# Editing an antibody Fv against a Chlorobiales EVE domain protein

The starting design was an antibody Fv that sat against a largely acidic face of its target, an EVE domain-containing protein from Chlorobiales.

Target: MNFFLLKTEPDDYNIDALARDGETLWDGVENALALKHLRAVKKGDKCFIYHTGKEKRIVGLAEAVADASNEKDATCQLKFLEKFATPLSLAEMKNIDVFQAFELLRLPRLSVMPVPAAIVQEILKRVR

Starting design: VH: EVKLVESGGGLVKPGGSLKLSCAASGFPLGLFKTSWVRQTPEKRLEWVATIEPKGSEVYSLDSVKGRFTFFRDNARNTLYLQMSSLRSEDTAMYFCSRRSLLGKKHYWGQGTLVTVSS VL: DVLMTQTPLSLPVGLGDQASISCRSSQSLLTSNGITYLEWYLQKPGQSPKLLIYKVSNRASGVPDRFSGSGSGTDFTLKISRVEAEDLGVYYCFQRTYNLQTFGGGTKLEIK

This is the structural model for those sequences.
């Protein structure tokens, strides 16, 4: 089981919308590296939801209900798991050593990325 | 591959009724907002309605409220537009459309023509 | 209702020329979150509209970089740096900042 981080503009689709809907299809990813990462998502993998724009924070967790599609325009069906009571901001992460190698910080335009196990543990410690 | 196909258009007299369909393939229709947009013979585009994913909320033009009803059949992956009390100003090509979740793509069908004339 | 006024209504151009289309809204399209949901569409004869620009200045998937959008508040512009034959058709601005979404009246781009 692996963890990923998925970015969304909260005015387009946010964690509250995902909670109300229960499930969604994560589509519209266009960047080649982001698509490569999305195609790697397997059933049961967890996905952090990150709000971009003015918020810039990790706000919740979803789970892949099937393997991501293996097509050029990759998609992934997700179910809502959790909205975090204490979202973790980009500004906070920038001041913590374990996050310095995190692709979220290193590649600001990347919208889908794997989250290494050490980073997963640090995120979960801070959002719970 | 995402595809939307409208059908059910035709010629109808004022005051009549017509049921349009938007058949979706390549995605589960019930997971997305879907919109109806119409184009008049003068080539003006009008947004008509947006239907929320769960089908509980519809935002629509005031001029169609009470006359147009929207509903989904998830088993058939199809959105329906029931039109009643049709007027000549409802004459248009009717498109259904859907945005990608992340907003960078906008999928449209080819449209279905509704003509309201006596 | 937000009125979207496009100018000009018809724009004759030569191939390779620059084209500029204006769209003005009757109300600011800026949300409280700092996002402006102003879009541009191209419709070619016999086709459905195609998204060109979203959020004022972002090119949609597959749109050439000769298309650019700009503006803020109530005044917006679509520019085509070098018009090609496949660019001909009717251009529409569109706002979805408000629940009642509205299109501009259209601008027909044609060869002079």
């Amino acid at each position: 089981m692996n963890f990923f981080l998925l970015k969304t503009e909260p005015d387009d689709y946010n964690i509250d919308a995902l909670a109300r809907d229960g499930e969604t299809l994560w589509d519209g990813v266009e960047n080649a590296l982001a698509l490569k990462h999305l195609r790697a998502v397997k059933k049961g993998d967890k996905c952090f939801i990150y709000h971009t724009g003015k918020e810039k924070r990790i706000v919740g967790l979803a789970e892949a209900v099937a393997d991501a599609s293996n097509e050029k325009d990759a998609t992934c069906q997700l179910k809502f798991l959790e909205k975090f009571a204490t979202p973790l901001s980009l500004a906070e992460m920038k001041n913590i050593d374990v996050f310095q190698a995190f692709e979220l910080l290193r590649l600001p335009r990347l919208s889908v990325m794997p989250v290494p196990a050490a980073i997963v543990q640090e995120i979960l410690k801070r959002v719970r | 591959e995402v595809k939307l196909v409208e059908s059910g258009g035709g010629l109808v007299k004022p005051g009549g009724s017509l049921k349009l369909s938007c058949a979706a393939s390549g995605f589960p229709l019930g997971l997305f907002k879907t919109s109806w947009v119409r184009q008049t013979p003068e080539k003006r585009l009008e947004w008509v309605a947006t239907i929320e994913p769960k089908g509980s909320e519809v935002y629509s033009l005031d001029s169609v409220k009470g006359r147009f009803t929207f509903f989904r059949d998830n088993a058939r992956n199809t959105l329906y537009l029931q039109m009643s009390s049709l007027r000549s100003e409802d004459t248009a090509m009717y498109f259904c459309s859907r945005r990608s979740l992340l907003g960078k793509k906008h999928y449209w069908g080819q449209g279905t023509l509704v003509t309201v004339s006596s | 209702d937000v009125l979207m006024t496009q100018t000009p209504l018809s724009l004759p151009v030569g191939l390779g020329d620059q084209a500029s289309i204006s769209c003005r809204s009757s109300q600011s399209l800026l949300t409280s979150n700092g996002i402006t949901y102003l879009e541009w569409y191209l419709q070619k004869p016999g086709q459905s509209p195609k998204l060109l620009i979203y959020k004022v200045s972002n090119r949609a998937s597959g749109v050439p970089d000769r298309f650019s959008g700009s503006g803020s508040g109530t005044d917006f512009t679509l520019k085509i740096s070098r018009v090609e034959a496949e660019d001909l058709g009717v251009y529409y601005c569109f706002q979805r900042t408000y629940n009642l979404q509205t299109f501009g009246g259209g601008t027909k781009l044609e060869i002079k």

Residues are numbered sequentially along each chain rather than by an antibody scheme, and binder residues are marked heavy or light. All structures and binding outcomes here were computed, and none was measured.

CDR-H3 occupied the middle of the site. Heavy L101 lay against target Y13, T24 and W26, with heavy L102 beside it, while heavy R98 and K105 formed salt bridges with target D27 and D73. In CDR-H1, heavy L31 and F32 covered the target strand around E23 to L25. Light N33, I35 and Y37 gathered around target D11 in an acidic loop, and light K55 paired with target D12.

Each variant was compared with the reference, meaning the best design up to that point.

## Heavy G103L

Heavy G103, in CDR-H3, had no persistent contact with the target. Replacing it with leucine was predicted to be very harmful. The new side chain rested against target D12, and light S61 came into closer contact with target E30. A hydrocarbon is a poor partner for a carboxylate, and glycine allows backbone shapes that leucine resists, so either may have mattered in this setting. The starting design remained the reference.

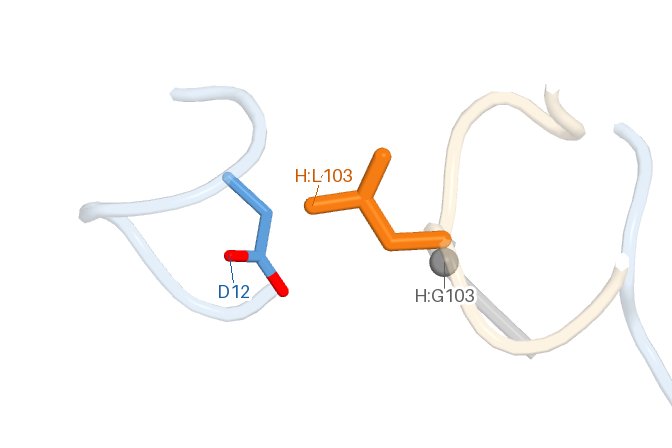
Heavy G103L near target D12, with the old side chain gray, the new one orange and target residues blue. Only one of the repeated predictions is pictured each time, with dashes for its possible hydrogen bonds; a bond that most other predictions lack is treated as absent in the text.

## Heavy L101P

Heavy L101 touched target Y13, T24 and W26, and its backbone was hydrogen-bonded to target D27. With proline here, predicted affinity fell steeply. The variant could not be placed reliably on the target, so there were no new contacts to interpret. Proline has no amide hydrogen, constrains the backbone and reaches less far than leucine, which could have cost both the hydrogen bond and the nonpolar contact. Leucine stayed.

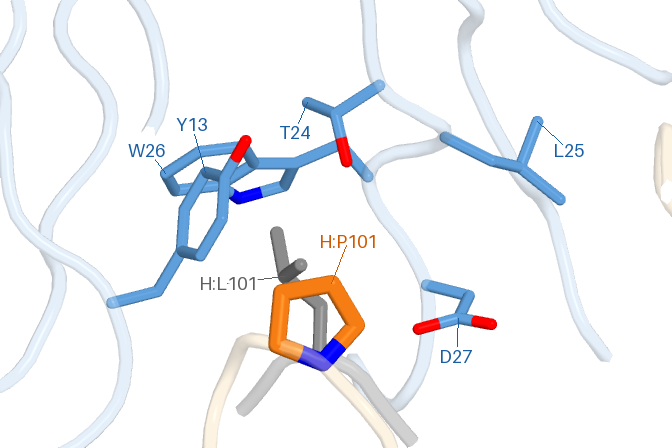
Heavy L101P with target Y13, T24, L25, W26 and D27.

## Light I35T

In CDR-L1, light I35 leaned on target D11. The edit to threonine was predicted to be helpful. Light T35 kept that contact and added a hydrogen bond to the same aspartate. Threonine is branched like isoleucine but carries a hydroxyl, so it probably filled similar space while giving the carboxylate a polar partner. This variant became the reference.

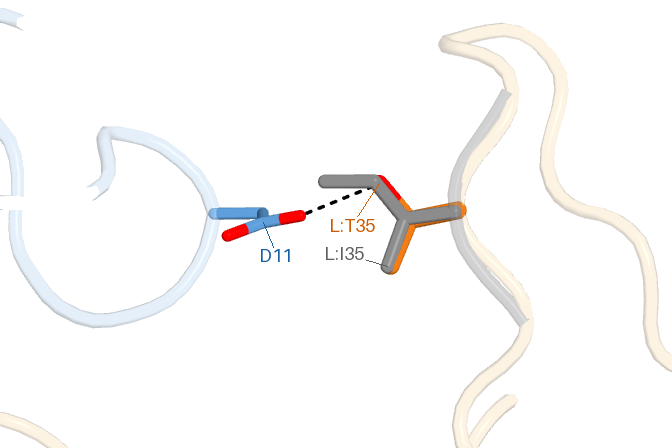
Light I35T beside target D11, with the old binder superimposed on the new pose.

## Heavy F32L

Heavy F32, in CDR-H1, lay across target L25 and D27. Predicted affinity rose when it became leucine. The smaller side chain touched only target L25, and the interface shifted around it. Heavy S100 regained contact with target D27, and light T31 and N33 made hydrogen bonds to target D11. Meanwhile heavy L101 left target T24, heavy L102 left target V29, and light K55 lost a salt bridge to target D11.

Leucine may have served the nonpolar contact without crowding the aspartate, although with so much movement the cause was uncertain. The edit joined light I35T in the reference.

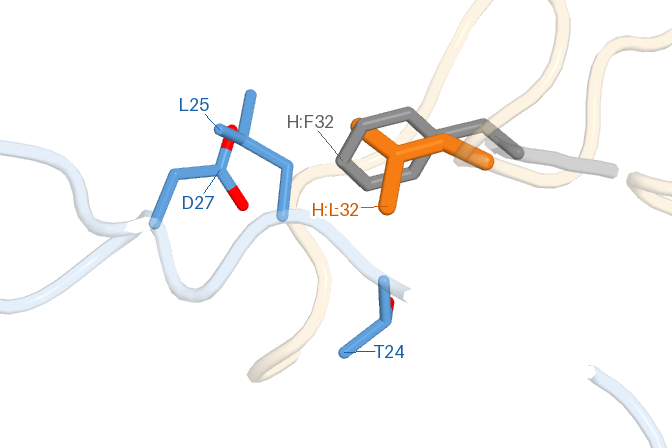
Heavy F32L with target T24, L25 and D27.

## Heavy G103L on the updated reference

Heavy G103 still had no lasting target contact when leucine was tried again, now alongside light I35T and heavy F32L. This time the edit was predicted to be harmless, though no improvement. Leucine again met target D12. Its neighbour, heavy L102, left target W26 for G28 and V29 and formed a backbone-to-backbone hydrogen bond with target D27. Heavy K105 lost contact with target E30, and light K55 lost a salt bridge to target E9.

The loop's new contacts may have offset the costs. Evidently the effect depended on the surrounding design, and proximity to target D12 could not alone explain the earlier penalty. Glycine was retained.

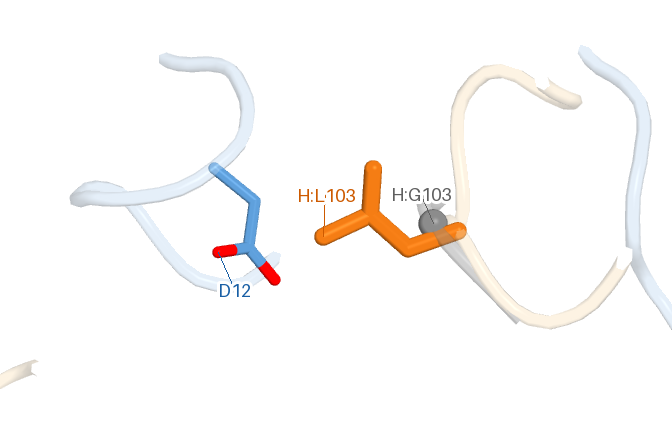
Heavy G103L and target D12 in the design carrying light I35T and heavy F32L.

## Heavy G30R

Heavy G30, in CDR-H1, did not consistently reach the target. Arginine there left predicted affinity about where it was, and was not carried forward. It did form a salt bridge with target E23, but charge pairs at the edge of an interface often barely repay the cost of shedding water and ordering a long side chain.

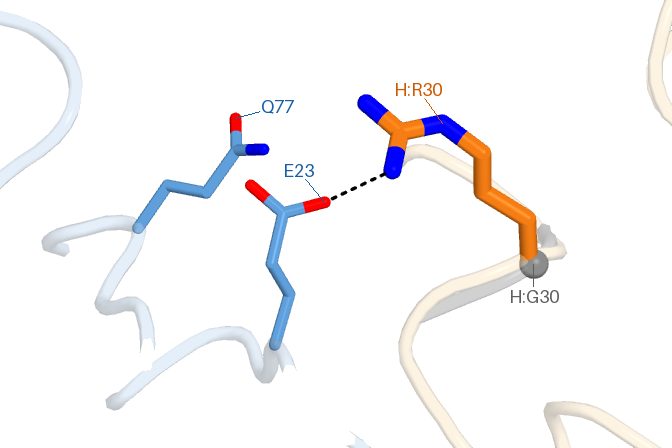
Heavy G30R with target E23 and Q77.

## Heavy L102N

Heavy L102, in CDR-H3, contacted target T8 and W26. Exchanging it for asparagine raised predicted affinity. Heavy N102 gave up those contacts, settled against target G28 and hydrogen-bonded to its backbone. Glycine leaves the main chain accessible, and a short amide probably suited this stretch of target loop better than a nonpolar side chain did. The variant took over as the reference.

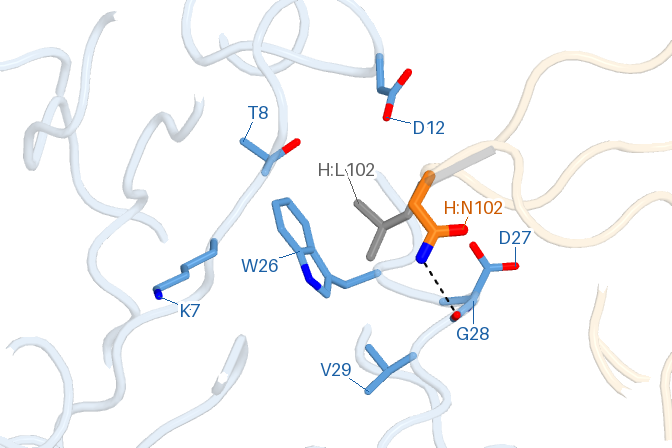
Heavy L102N among target residues including T8, W26, D27, G28 and V29.

## Heavy S100Y

Heavy S100 sat against target D27. Tyrosine in this CDR-H3 position was predicted to be harmful. The ring touched target D27 and G28, and heavy P28 gained contact with target L25. However, heavy N102 no longer nestled against target G28, and heavy K105 lost both its contact with target E30 and its salt bridge to target D73. The bulky ring seemed to displace interactions worth more than its own, and the reference kept serine.

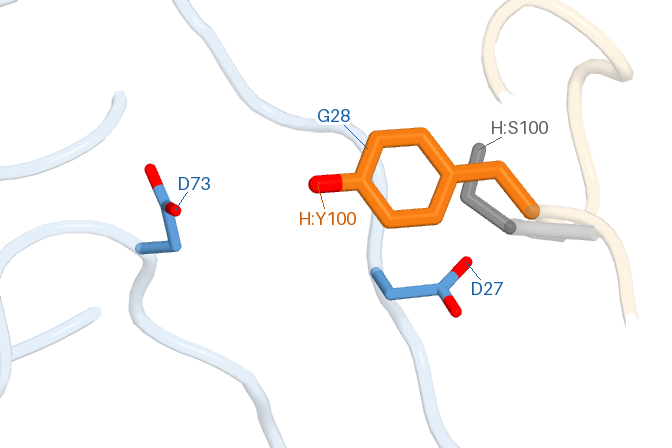
Heavy S100Y with target D27, G28 and D73.

## Heavy L101I

At this stage heavy L101 touched target Y13 and W26, with its backbone bonded to target D27. The edit to isoleucine was predicted to be harmless. It preserved all of these interactions and also reached target T24. The site apparently accepted either branching pattern at this size, but without a gain the edit was not kept.

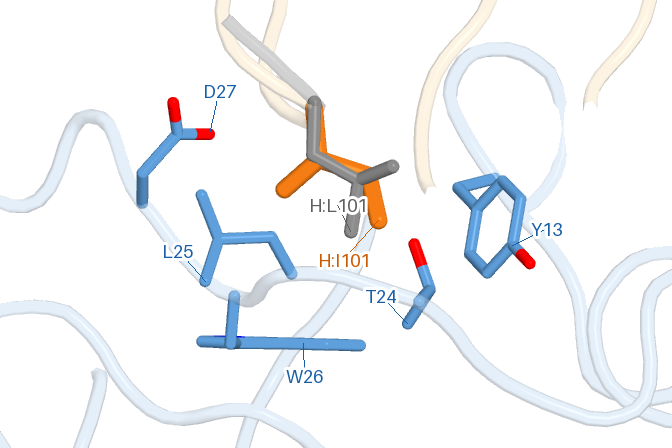
Heavy L101I with target Y13, T24, L25, W26 and D27.

## Heavy K54G

From CDR-H2, heavy K54 touched target D21 and hydrogen-bonded to the backbone of target R20, both in a helix. Cutting it back to glycine made little difference to predicted affinity. Glycine held no contact with the target, suggesting that the lysine's peripheral interactions contributed little overall. The reference stood.

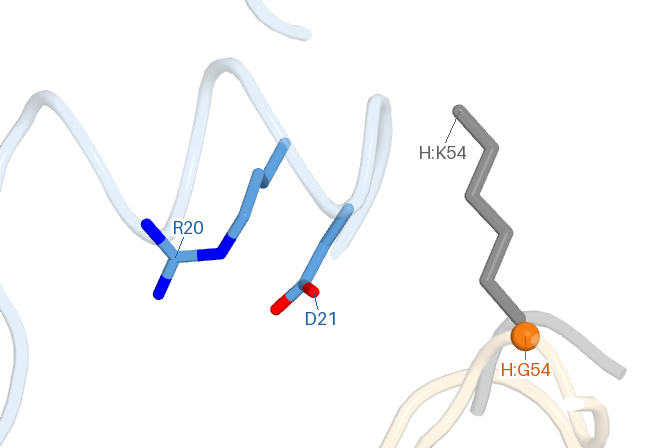
Heavy K54G near target R20 and D21.

## Light N33S

Light N33, in CDR-L1, rested on target D11 and hydrogen-bonded to it. Serine was predicted to be a harmless replacement. It made less contact but kept the hydrogen bond, which was probably the useful part. Elsewhere, heavy E52 no longer lay close to the similarly charged target D21, with no evident benefit. Asparagine remained in the reference.

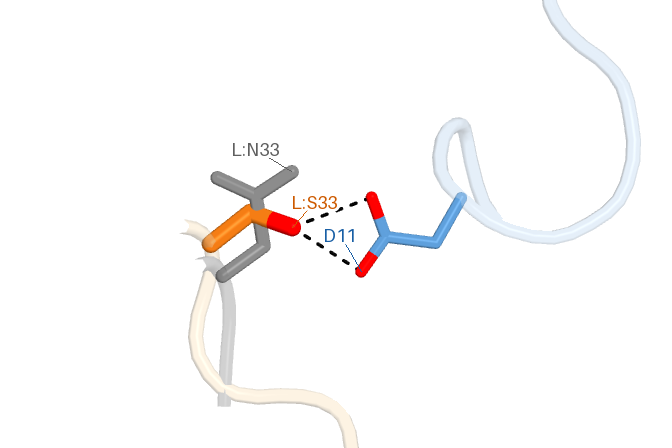
Light N33S beside target D11.

## Heavy K104H

Heavy K104, in CDR-H3, only grazed target G28 and E30. With histidine, predicted affinity was essentially unchanged. The new side chain was just as marginal, which probably explained the tolerance. Light S61 gained a hydrogen bond to target E30, heavy K54 lost its contacts with target R20 and D21, and heavy E52 drew away from target D21. The edit was not adopted.

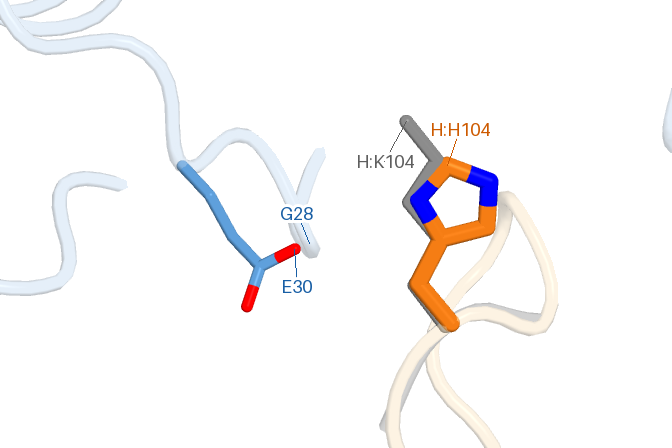
Heavy K104H with target G28 and E30.

## Heavy P53R

Heavy P53, in CDR-H2, made only glancing contact with target D21. Predicted affinity held roughly level with arginine, so proline stayed. Heavy R53 lay against target D21, formed a salt bridge with it and hydrogen-bonded to target T24, while the close approach of heavy E52 to target D21 disappeared. These changes looked favorable, and the contacts did not explain why they brought no gain.

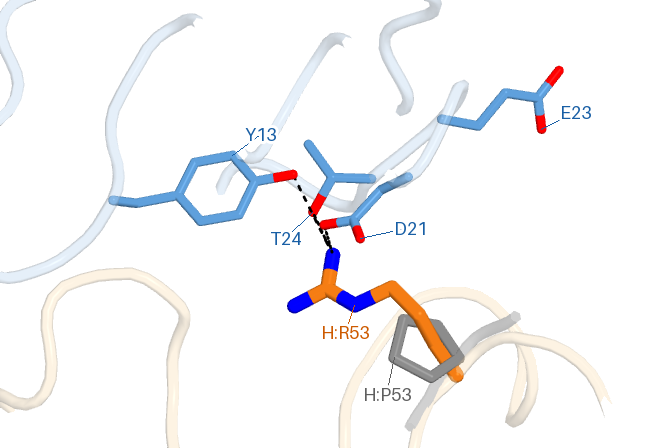
Heavy P53R with target Y13, D21, E23 and T24.

## Heavy F27Y

In CDR-H1, heavy F27 just brushed target L25. Tyrosine was predicted to be harmless. It brushed the same residue, and its added hydroxyl apparently found no target partner. The reference was unchanged.

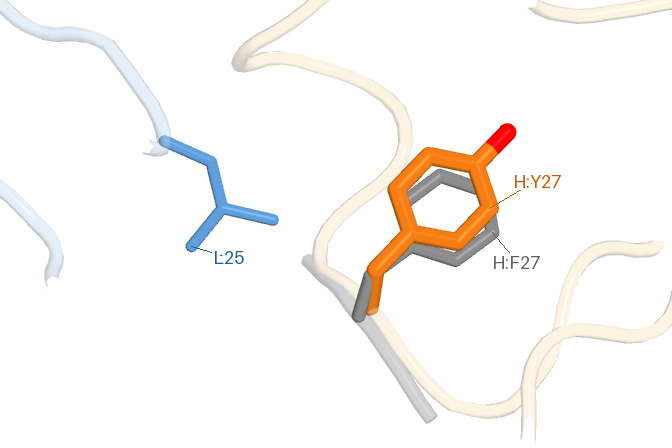
Heavy F27Y near target L25.

## Heavy L101W

Heavy L101 still lay against target Y13 and W26 and made its backbone hydrogen bond to target D27. Enlarging it to tryptophan caused a large fall in predicted affinity. Heavy W101 kept those interactions and added contact with target T8 and D27, while heavy E52 moved away from target D21. The extra contacts gave no direct explanation for the loss. Since leucine and isoleucine were both accommodated, the indole may simply have been too large to fit without strain. The edit was discarded.

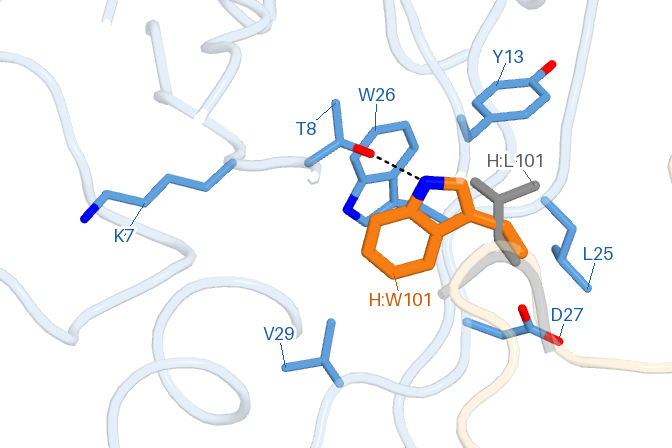
Heavy L101W among target residues including T8, Y13, W26 and D27.

## The resulting design

The best design carried light I35T, heavy F32L and heavy L102N. Its predicted affinity was far above that of the starting design, and its interface was modelled with confidence.

Final design: VH: EVKLVESGGGLVKPGGSLKLSCAASGFPLGLLKTSWVRQTPEKRLEWVATIEPKGSEVYSLDSVKGRFTFFRDNARNTLYLQMSSLRSEDTAMYFCSRRSLNGKKHYWGQGTLVTVSS VL: DVLMTQTPLSLPVGLGDQASISCRSSQSLLTSNGTTYLEWYLQKPGQSPKLLIYKVSNRASGVPDRFSGSGSGTDFTLKISRVEAEDLGVYYCFQRTYNLQTFGGGTKLEIK

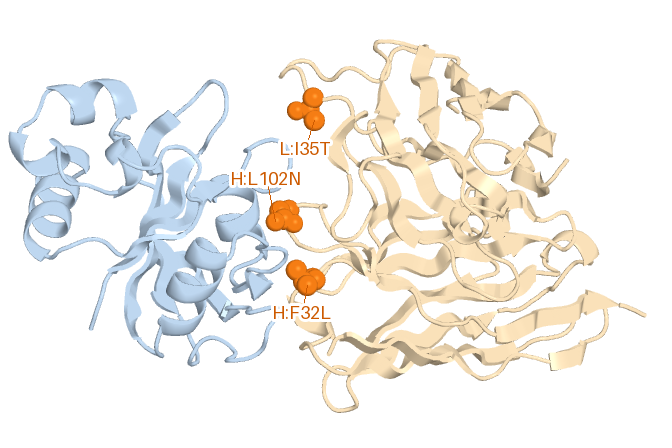
The whole final complex, with the target pale blue, the binder pale orange and side chains that differ from the start as orange spheres.

## What this target wants from a binder

The predictions favored a medium-sized aliphatic side chain, leucine or isoleucine, at heavy 101, against target Y13 and W26 and with its backbone bonded to target D27. Around it they preferred small serine to tyrosine at heavy 100, and asparagine to leucine at heavy 102, facing the backbone of target G28. Along the target strand, leucine did better than phenylalanine at heavy 32, next to heavy L31.

At the acidic loop, they favored small hydrogen-bond donors around target D11: threonine at light 35 and asparagine or serine at light 33, supported by light T31 and Y37. Salt bridges from heavy R98 to target D27, heavy K105 to target D73, and light K55 to target E9 and D12 completed the modelled interface, although those positions were never edited.

The edits to avoid were proline or tryptophan at heavy 101 and tyrosine at heavy 100. Leucine at heavy 103 was at best neutral. New salt bridges from heavy 30 or 53 brought no predicted gain, so matching size and polarity at existing contacts appeared to matter more than adding contacts at the rim.